How can an antibody grip a surface that mixes opposite charges with aromatic rings? This site on zebrafish laminin subunit gamma-1 (lamc1) consists mostly of loops, where arginines, aspartates and glutamates lie among tyrosines and a phenylalanine. A binder has to cover the rings while compensating the charged groups for the water they lose.

The target sequence is: RDDEGWKGKQRDDSSVPVQWSPSSGEISLISEDYFPIYFVAPDKFLHNQLLSYGQNLTLNFRIQRHDARLSAEDVVLEGSGLRVAVPLIAQGNSYPGEETQTFVFRLHDTTDYPWRPTIKHADFQKLLYNLTSIMIRGTYSAQSAGYLDNVSLVTARRGPGTPARWVEK

The starting design, an antibody Fv, is: VH: QVQLQESGPGLVKPSETLSLTCTVSGFSLTEYSVHWIRQPPGKGLEWIGFIYHSGSTNYNPSLKSRVTISKDTSKNQVSLKLSSVTAADTAVYYCARFYPYWGYFDYWGQGTTVTVSS VL: DIVMTQSPDSLAVSLGERATINCKSSQSVSDEVAWYQQKPGQPPKLLINYASTRFTGVPDRFSGSGYGTDFTLTISSLQAEDVAVYYCQQYYKRPHTFGQGTKLEIK

The two are predicted to dock like this:
């Protein structure tokens, strides 16, 4: 079992086991009801992630059923007391299906289909400076499953006034 | 056409168990959940809980120790039992269909009034 | 539990005038708010879901708005049949909770 520290959580903070698939290398969440269950990222994705401002959060995801119900809060970021979210289809991403797809979310306050609520440039940077939570919604319908893999948080190379740190992945 | 109908005794003595049945038609209990919601006289609505197709239940924590919800799919029925009732449990009891993909109650029964009195 | 607080508790509005009912949640509920109308002696009926989407068959004079913690139901031109109690409901977290209700009357 290698869930790499990912946790499963419902909106009421109740814990749900994350499953690991040896055959595919994916982690999954399994739902019995409509109520969303989120993959919660481990510490390596958190804290000072300011170098990712203007860069991408990417993930591979698929669902067991084609009848997904998206929400305004399918991907959620929290940091410095701020909170923003987007649906999975934000920023040009395709509707999820049974085939694995790559989803890309630019970590910036101005994008097509922006993070909600809209916050200022400085506040988005503040959010990333002390990132306390990344949640990726795993379940989209009753009696279904969602499968997550290859989550990566890209970092920028150094520029004026931006700390530089190059992280591959 | 979707219909829900509550039935059960209108008068229950204190300390006894309130027992109600919701009979549904026009939809499958395997695809929609039915929730119980109550409304004390002159007051607002309180969600009680529900049961899934699988038999899993979820109850309002304020009532969890006294509530049992069950179903009989062959009879298209969902039942509510509330134990150790007091006057505070006097209310109109509704069953309502929860739309599983959108999170709201789209069809409600007419409600049945339950009075807890000696 | 997420507390849904409506204001005002009661409201009297002249026929044809605008009625506005507010609902505030104790924490963010995104857009996962529904509004219900309950006429005397009847069960509640769904008017609005997802804060602003009218349910099938609901007249255009009913509209909803809001995101996060502050939500509004507006009746743009009050009709006699709109006399009822109106409830907001969040379905963001369990337990699902309702506002205390706003009684709307004709002035």

Residues are numbered sequentially along each chain, without an antibody numbering scheme. All structures and changes in binding described here are computed predictions, not laboratory observations.

Q: What happens when round 1 changes light-chain tyrosine 50 to threonine, in CDR-L2?

A: The variant ranks about the same as the start, which stays the best design so far. The starting antibody has no reliable placement on the target, so the contacts of its tyrosine are unknown. The smaller threonine finds no consistent partner.

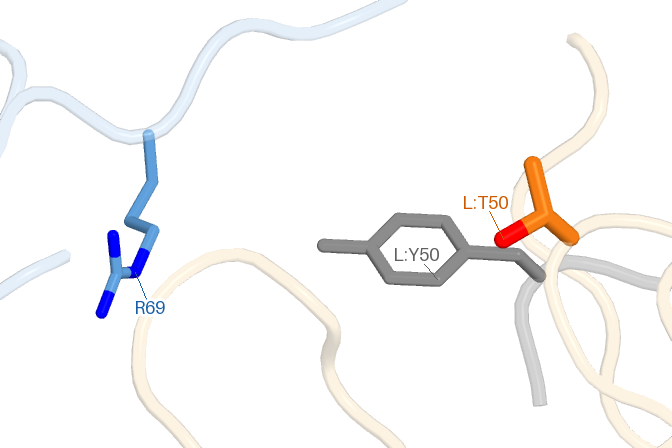
Light-chain tyrosine 50 to threonine is shown near target Arg69, with the old side chain gray, the new one orange and the target blue. These views use one predicted model apiece and draw its polar contacts as dashes; the discussion ignores those that don't recur across predictions.

Q: How does light-chain tyrosine 91 to valine, in CDR-L3, fare in round 2?

A: The ranking is essentially unchanged, and the replacement is set aside. Valine puts a small, branched hydrocarbon in place of the ring and makes no lasting contact with the target.

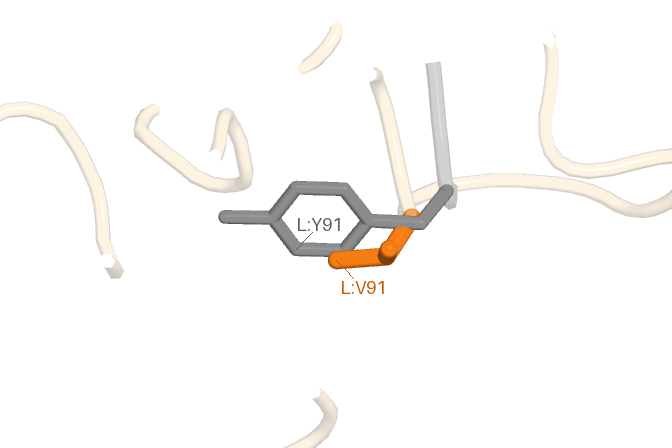
Light-chain tyrosine 91 to valine is shown, with no target residue near enough to draw.

Q: Round 3 changes light-chain tyrosine 50 to glutamate. What does a negative charge do here?

A: This design ranks about level with the start and is not kept. Although target Arg69 is nearby and oppositely charged, the glutamate forms no stable contact with it or any other target residue.

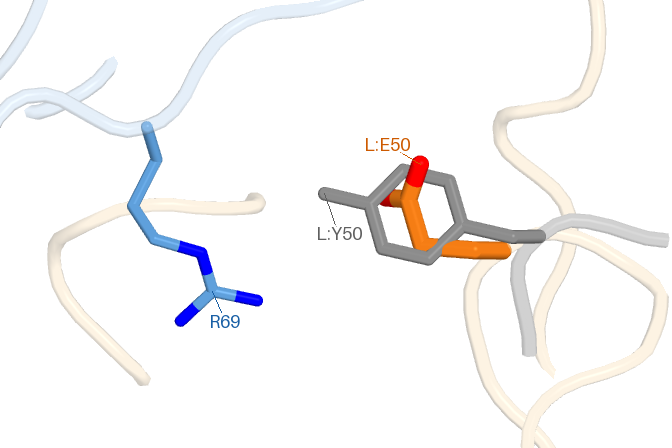
Light-chain tyrosine 50 to glutamate is shown with target Arg69.

Q: What about light-chain tyrosine 50 to aspartate, in round 4?

A: Predicted binding is stronger, and this becomes the best design so far. Where the pose was uncertain before, light-chain Asp50 now forms a salt bridge with target Arg69. Glutamate has the same charge and brings no gain, so geometry probably matters too: aspartate, one methylene shorter and less flexible, may hold its carboxylate where the arginine can meet it.

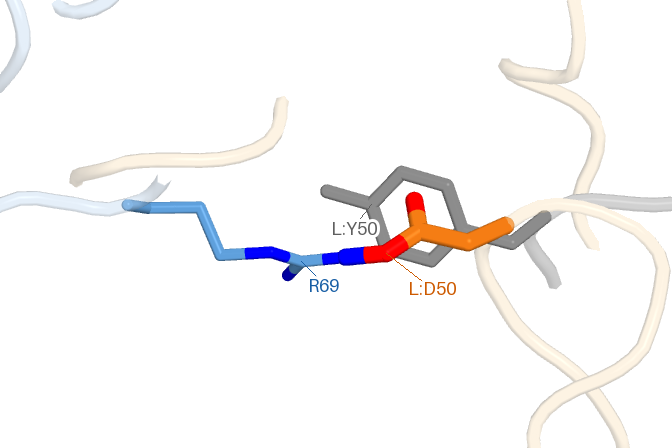
Light-chain tyrosine 50 to aspartate is shown with target Arg69.

Q: With that aspartate carried forward, what follows from light-chain arginine 94 to lysine in round 5?

A: The design ranks far lower, so arginine stays. From CDR-L3, it hydrogen bonds to target Gln10, forms a salt bridge with target Asp33 and lies against target Phe35. With lysine, the antibody can no longer be placed with confidence. Lysine keeps the charge, but its single amino group probably cannot serve several partners as the broad, flat guanidinium does.

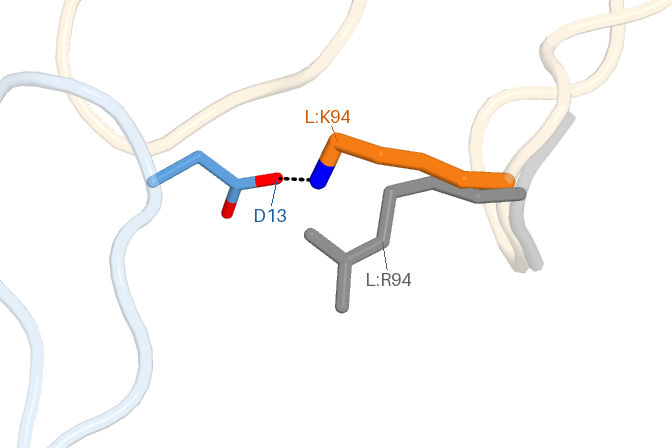
Light-chain arginine 94 to lysine is shown with target Asp13, the old binder overlaid on the new pose.

Q: Round 6 changes light-chain tyrosine 92 to phenylalanine, also in CDR-L3. What is the effect?

A: Predicted binding is much weaker, and tyrosine is retained. It rests against target Arg11 and Glu73, makes a backbone hydrogen bond with that arginine, and hydrogen bonds to target Glu73 and Arg83. The phenylalanine variant has no dependable pose. Only the hydroxyl is removed, which suggests that its bonds to these charged residues help anchor the loop.

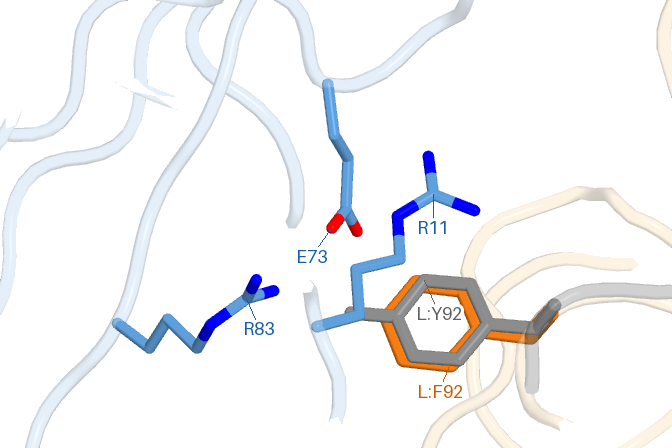
Light-chain tyrosine 92 to phenylalanine is shown among target Arg11, Glu73 and Arg83.

Q: What if round 7 combines light-chain asparagine 49 to tyrosine with light-chain lysine 93 to glutamate?

A: The pair ranks worse, and both are dropped. Beforehand, the framework asparagine only grazes target Arg69, while the CDR-L3 lysine lies along target Arg11. Afterward, the pose is uncertain. Added bulk or reversed charge could be responsible, and this round cannot separate them.

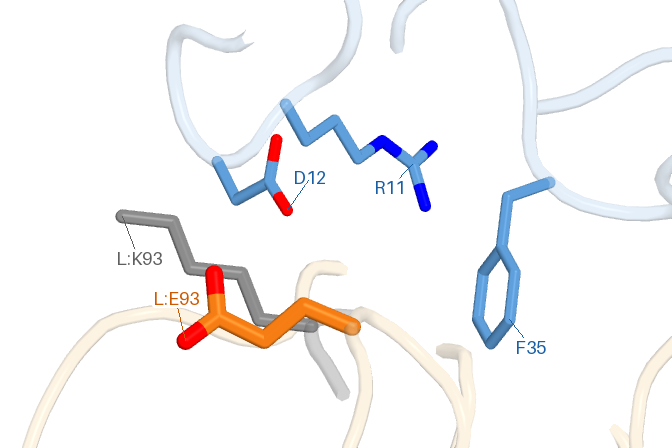
Light-chain lysine 93 to glutamate is shown with target Arg11, Asp12 and Phe35.

Q: Round 8 changes heavy-chain serine 33 to tyrosine in CDR-H1 and heavy-chain phenylalanine 50 to tyrosine in CDR-H2. How do they do?

A: Together they rank far higher, giving a new best design so far. The serine had no regular contact, and the phenylalanine only brushed target Tyr34. Now heavy-chain Tyr33 hydrogen bonds to the backbone of target Glu32 and presses against target Tyr34. Heavy-chain Tyr50 hydrogen bonds to target Asp33 and packs against both it and target Tyr34. A ring tipped with a hydroxyl seems well suited to this acidic, aromatic loop, though neither replacement can be credited alone.

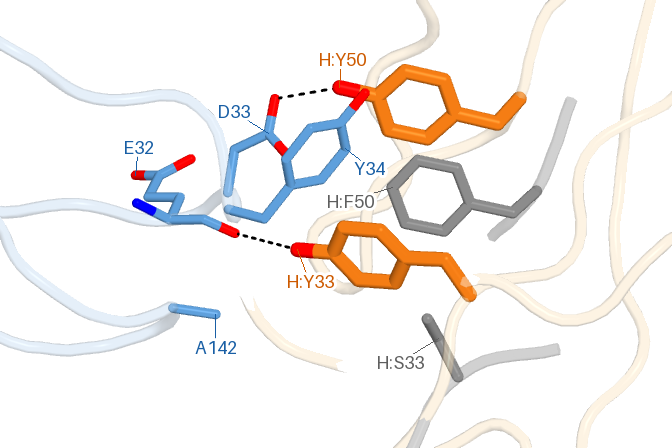
Heavy-chain serine 33 to tyrosine and phenylalanine 50 to tyrosine are shown with target Glu32, Asp33, Tyr34 and Ala142.

Q: With both tyrosines kept, what does light-chain glutamate 32 to valine, in CDR-L1, do in round 9?

A: It ranks far worse and is discarded. Glutamate forms a salt bridge with target Arg11, which valine scarcely reaches. Contacts also shift elsewhere: heavy-chain Tyr33 and Tyr50 lose their packing against target Tyr34, and heavy-chain Tyr52 loses a hydrogen bond to target Asp33. New contacts from heavy-chain Tyr33, Pro100 and Tyr101 apparently do not compensate. The salt bridge may help position the whole antibody.

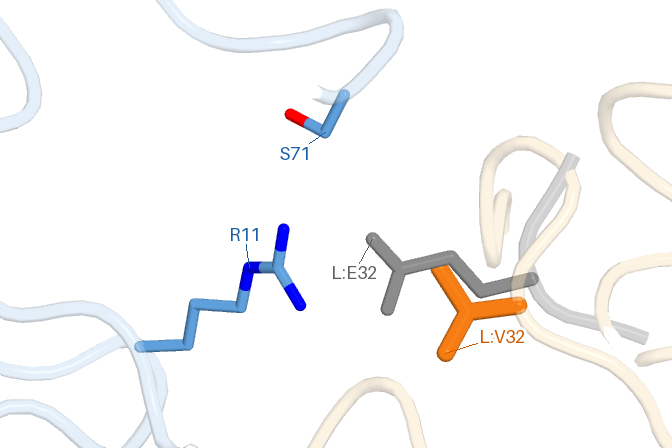
Light-chain glutamate 32 to valine is shown with target Arg11 and Ser71.

Q: Round 10 pairs heavy-chain tyrosine 50 to phenylalanine with light-chain glutamate 32 to glycine. What results?

A: Predicted binding is far weaker, so neither is kept. Phenylalanine lacks the hydroxyl that bonded to target Asp33, glycine lacks the carboxylate that paired with target Arg11, and no reliable pose remains. Round 9 suggests that losing the glutamate could be enough, but each replacement's share is unknown.

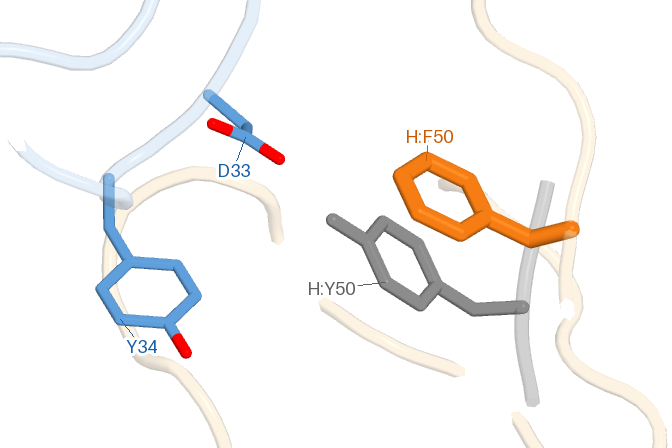
Heavy-chain tyrosine 50 to phenylalanine is shown with target Asp33 and Tyr34.

Q: How does light-chain histidine 96 to phenylalanine, in CDR-L3, compare in round 11?

A: It ranks lower, and histidine stays. Histidine hydrogen bonds to target Tyr34, whereas phenylalanine has no polar ring atoms and merely skims target Phe35. Heavy-chain Pro100 and Tyr101 gain contacts with target Tyr34, but heavy-chain Tyr50 loses its packing there, and heavy-chain Tyr101 loses its hydrogen bond to target Asp67. A polar ring appears to suit this position better.

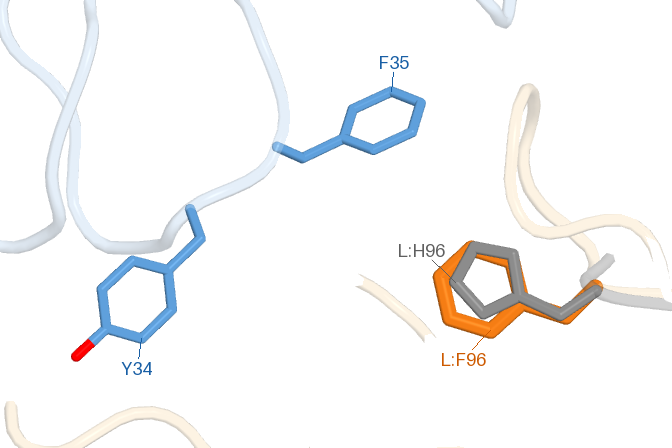
Light-chain histidine 96 to phenylalanine is shown with target Tyr34 and Phe35.

Q: What comes of light-chain arginine 94 to glutamine in round 12?

A: The variant ranks much worse and is not carried forward. In the best design so far, the arginine forms salt bridges with both target Asp12 and Asp33 while still contacting target Gln10 and Phe35. Shorter, neutral glutamine cannot form salt bridges, and the pose becomes uncertain. Taken with the lysine result, this suggests that both charge and shape count.

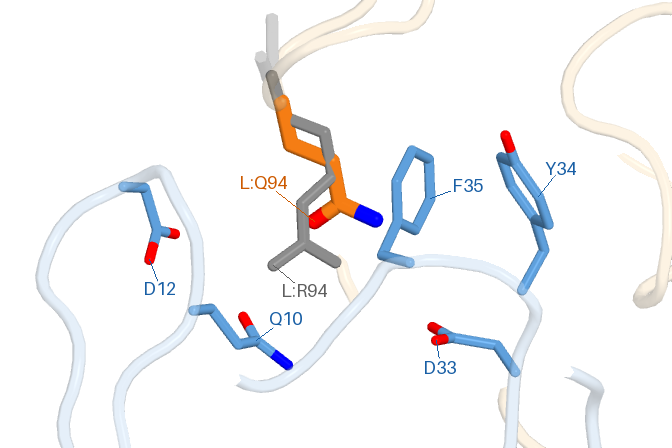
Light-chain arginine 94 to glutamine is shown with target Gln10, Asp12, Asp33, Tyr34 and Phe35.

Q: Round 13 changes heavy-chain phenylalanine 98 to leucine, in CDR-H3. Where does that rank?

A: It ranks higher and becomes the best design so far. Both side chains sit against target Tyr34, so the contacts do not explain the gain. The smaller leucine may fit more easily among the surrounding rings.

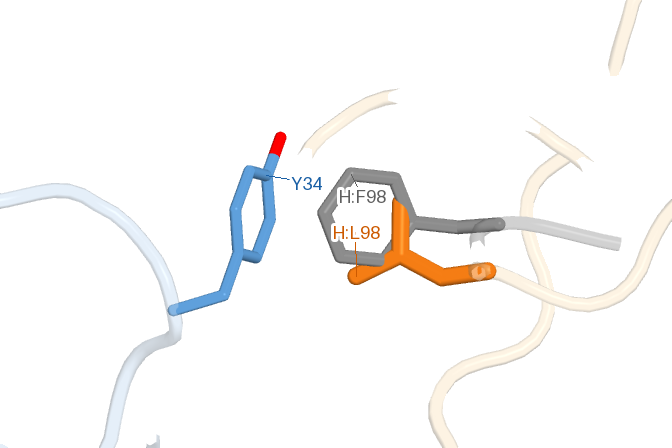
Heavy-chain phenylalanine 98 to leucine is shown with target Tyr34.

Q: With leucine in place, what does heavy-chain tyrosine 50 to methionine do in round 14?

A: Predicted binding is slightly stronger, and methionine is kept. It gives up the tyrosine's hydrogen bond and packing with target Asp33 but still touches target Tyr34. Nearby, heavy-chain Tyr52 gains packing against target Glu32 and Tyr34, and heavy-chain Ser54 gains a backbone hydrogen bond with target Glu32. The flexible side chain may let CDR-H2 settle against the target, offsetting the lost bond.

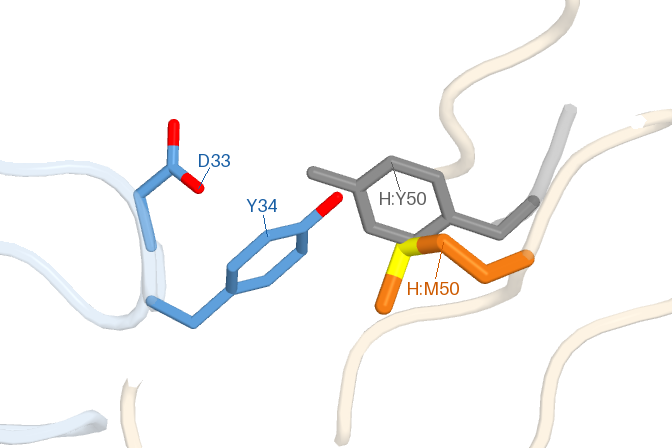
Heavy-chain tyrosine 50 to methionine is shown with target Asp33 and Tyr34.

Q: Which design ranks best overall?

A: The round 14 design does, ranking far above the start with a confidently predicted interface. It differs from the start at light-chain Asp50 and heavy-chain Tyr33, Met50 and Leu98.

Its sequence is: VH: QVQLQESGPGLVKPSETLSLTCTVSGFSLTEYYVHWIRQPPGKGLEWIGMIYHSGSTNYNPSLKSRVTISKDTSKNQVSLKLSSVTAADTAVYYCARLYPYWGYFDYWGQGTTVTVSS VL: DIVMTQSPDSLAVSLGERATINCKSSQSVSDEVAWYQQKPGQPPKLLINDASTRFTGVPDRFSGSGYGTDFTLTISSLQAEDVAVYYCQQYYKRPHTFGQGTKLEIK

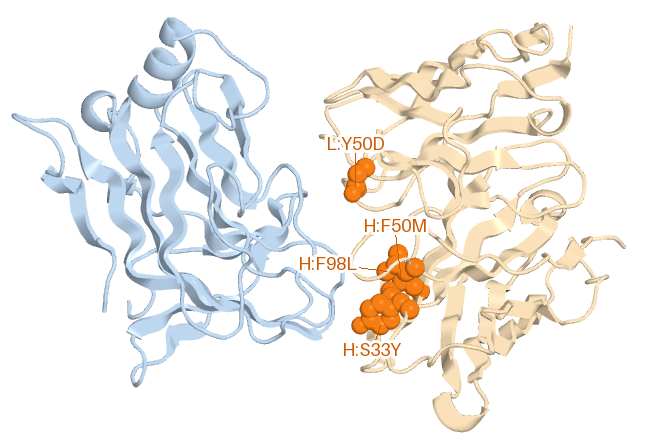
The whole final complex is shown with the target pale blue, the binder pale orange and the side chains that differ from the start as orange spheres.

Q: What does this target want from a binder?

A: On the light chain, the predictions favor precisely fitted polar side chains: Asp50 for target Arg69, Glu32 for target Arg11, and Arg94 for target Gln10, Asp33 and Phe35. They also favor the hydroxyl of light-chain Tyr92 for target Glu73 and Arg83, and the polar ring of light-chain His96 for target Tyr34.

On the heavy chain, they favor enclosing target Tyr34 with leucine at 98, methionine at 50 (narrowly over tyrosine) and tyrosine at 33, which is tested only in a pair. Heavy-chain Tyr52 also meets that loop, and heavy-chain Tyr101, Trp102 and Tyr104 gather around target Arg69, although no round varies these four.

The predictions argue against removing the light chain's salt bridges and hydrogen bonds, and against assuming that similar residues are interchangeable there. Lysine for arginine, phenylalanine for tyrosine and glutamate for aspartate each preserve a charge or a ring, yet each ranks below the favored residue.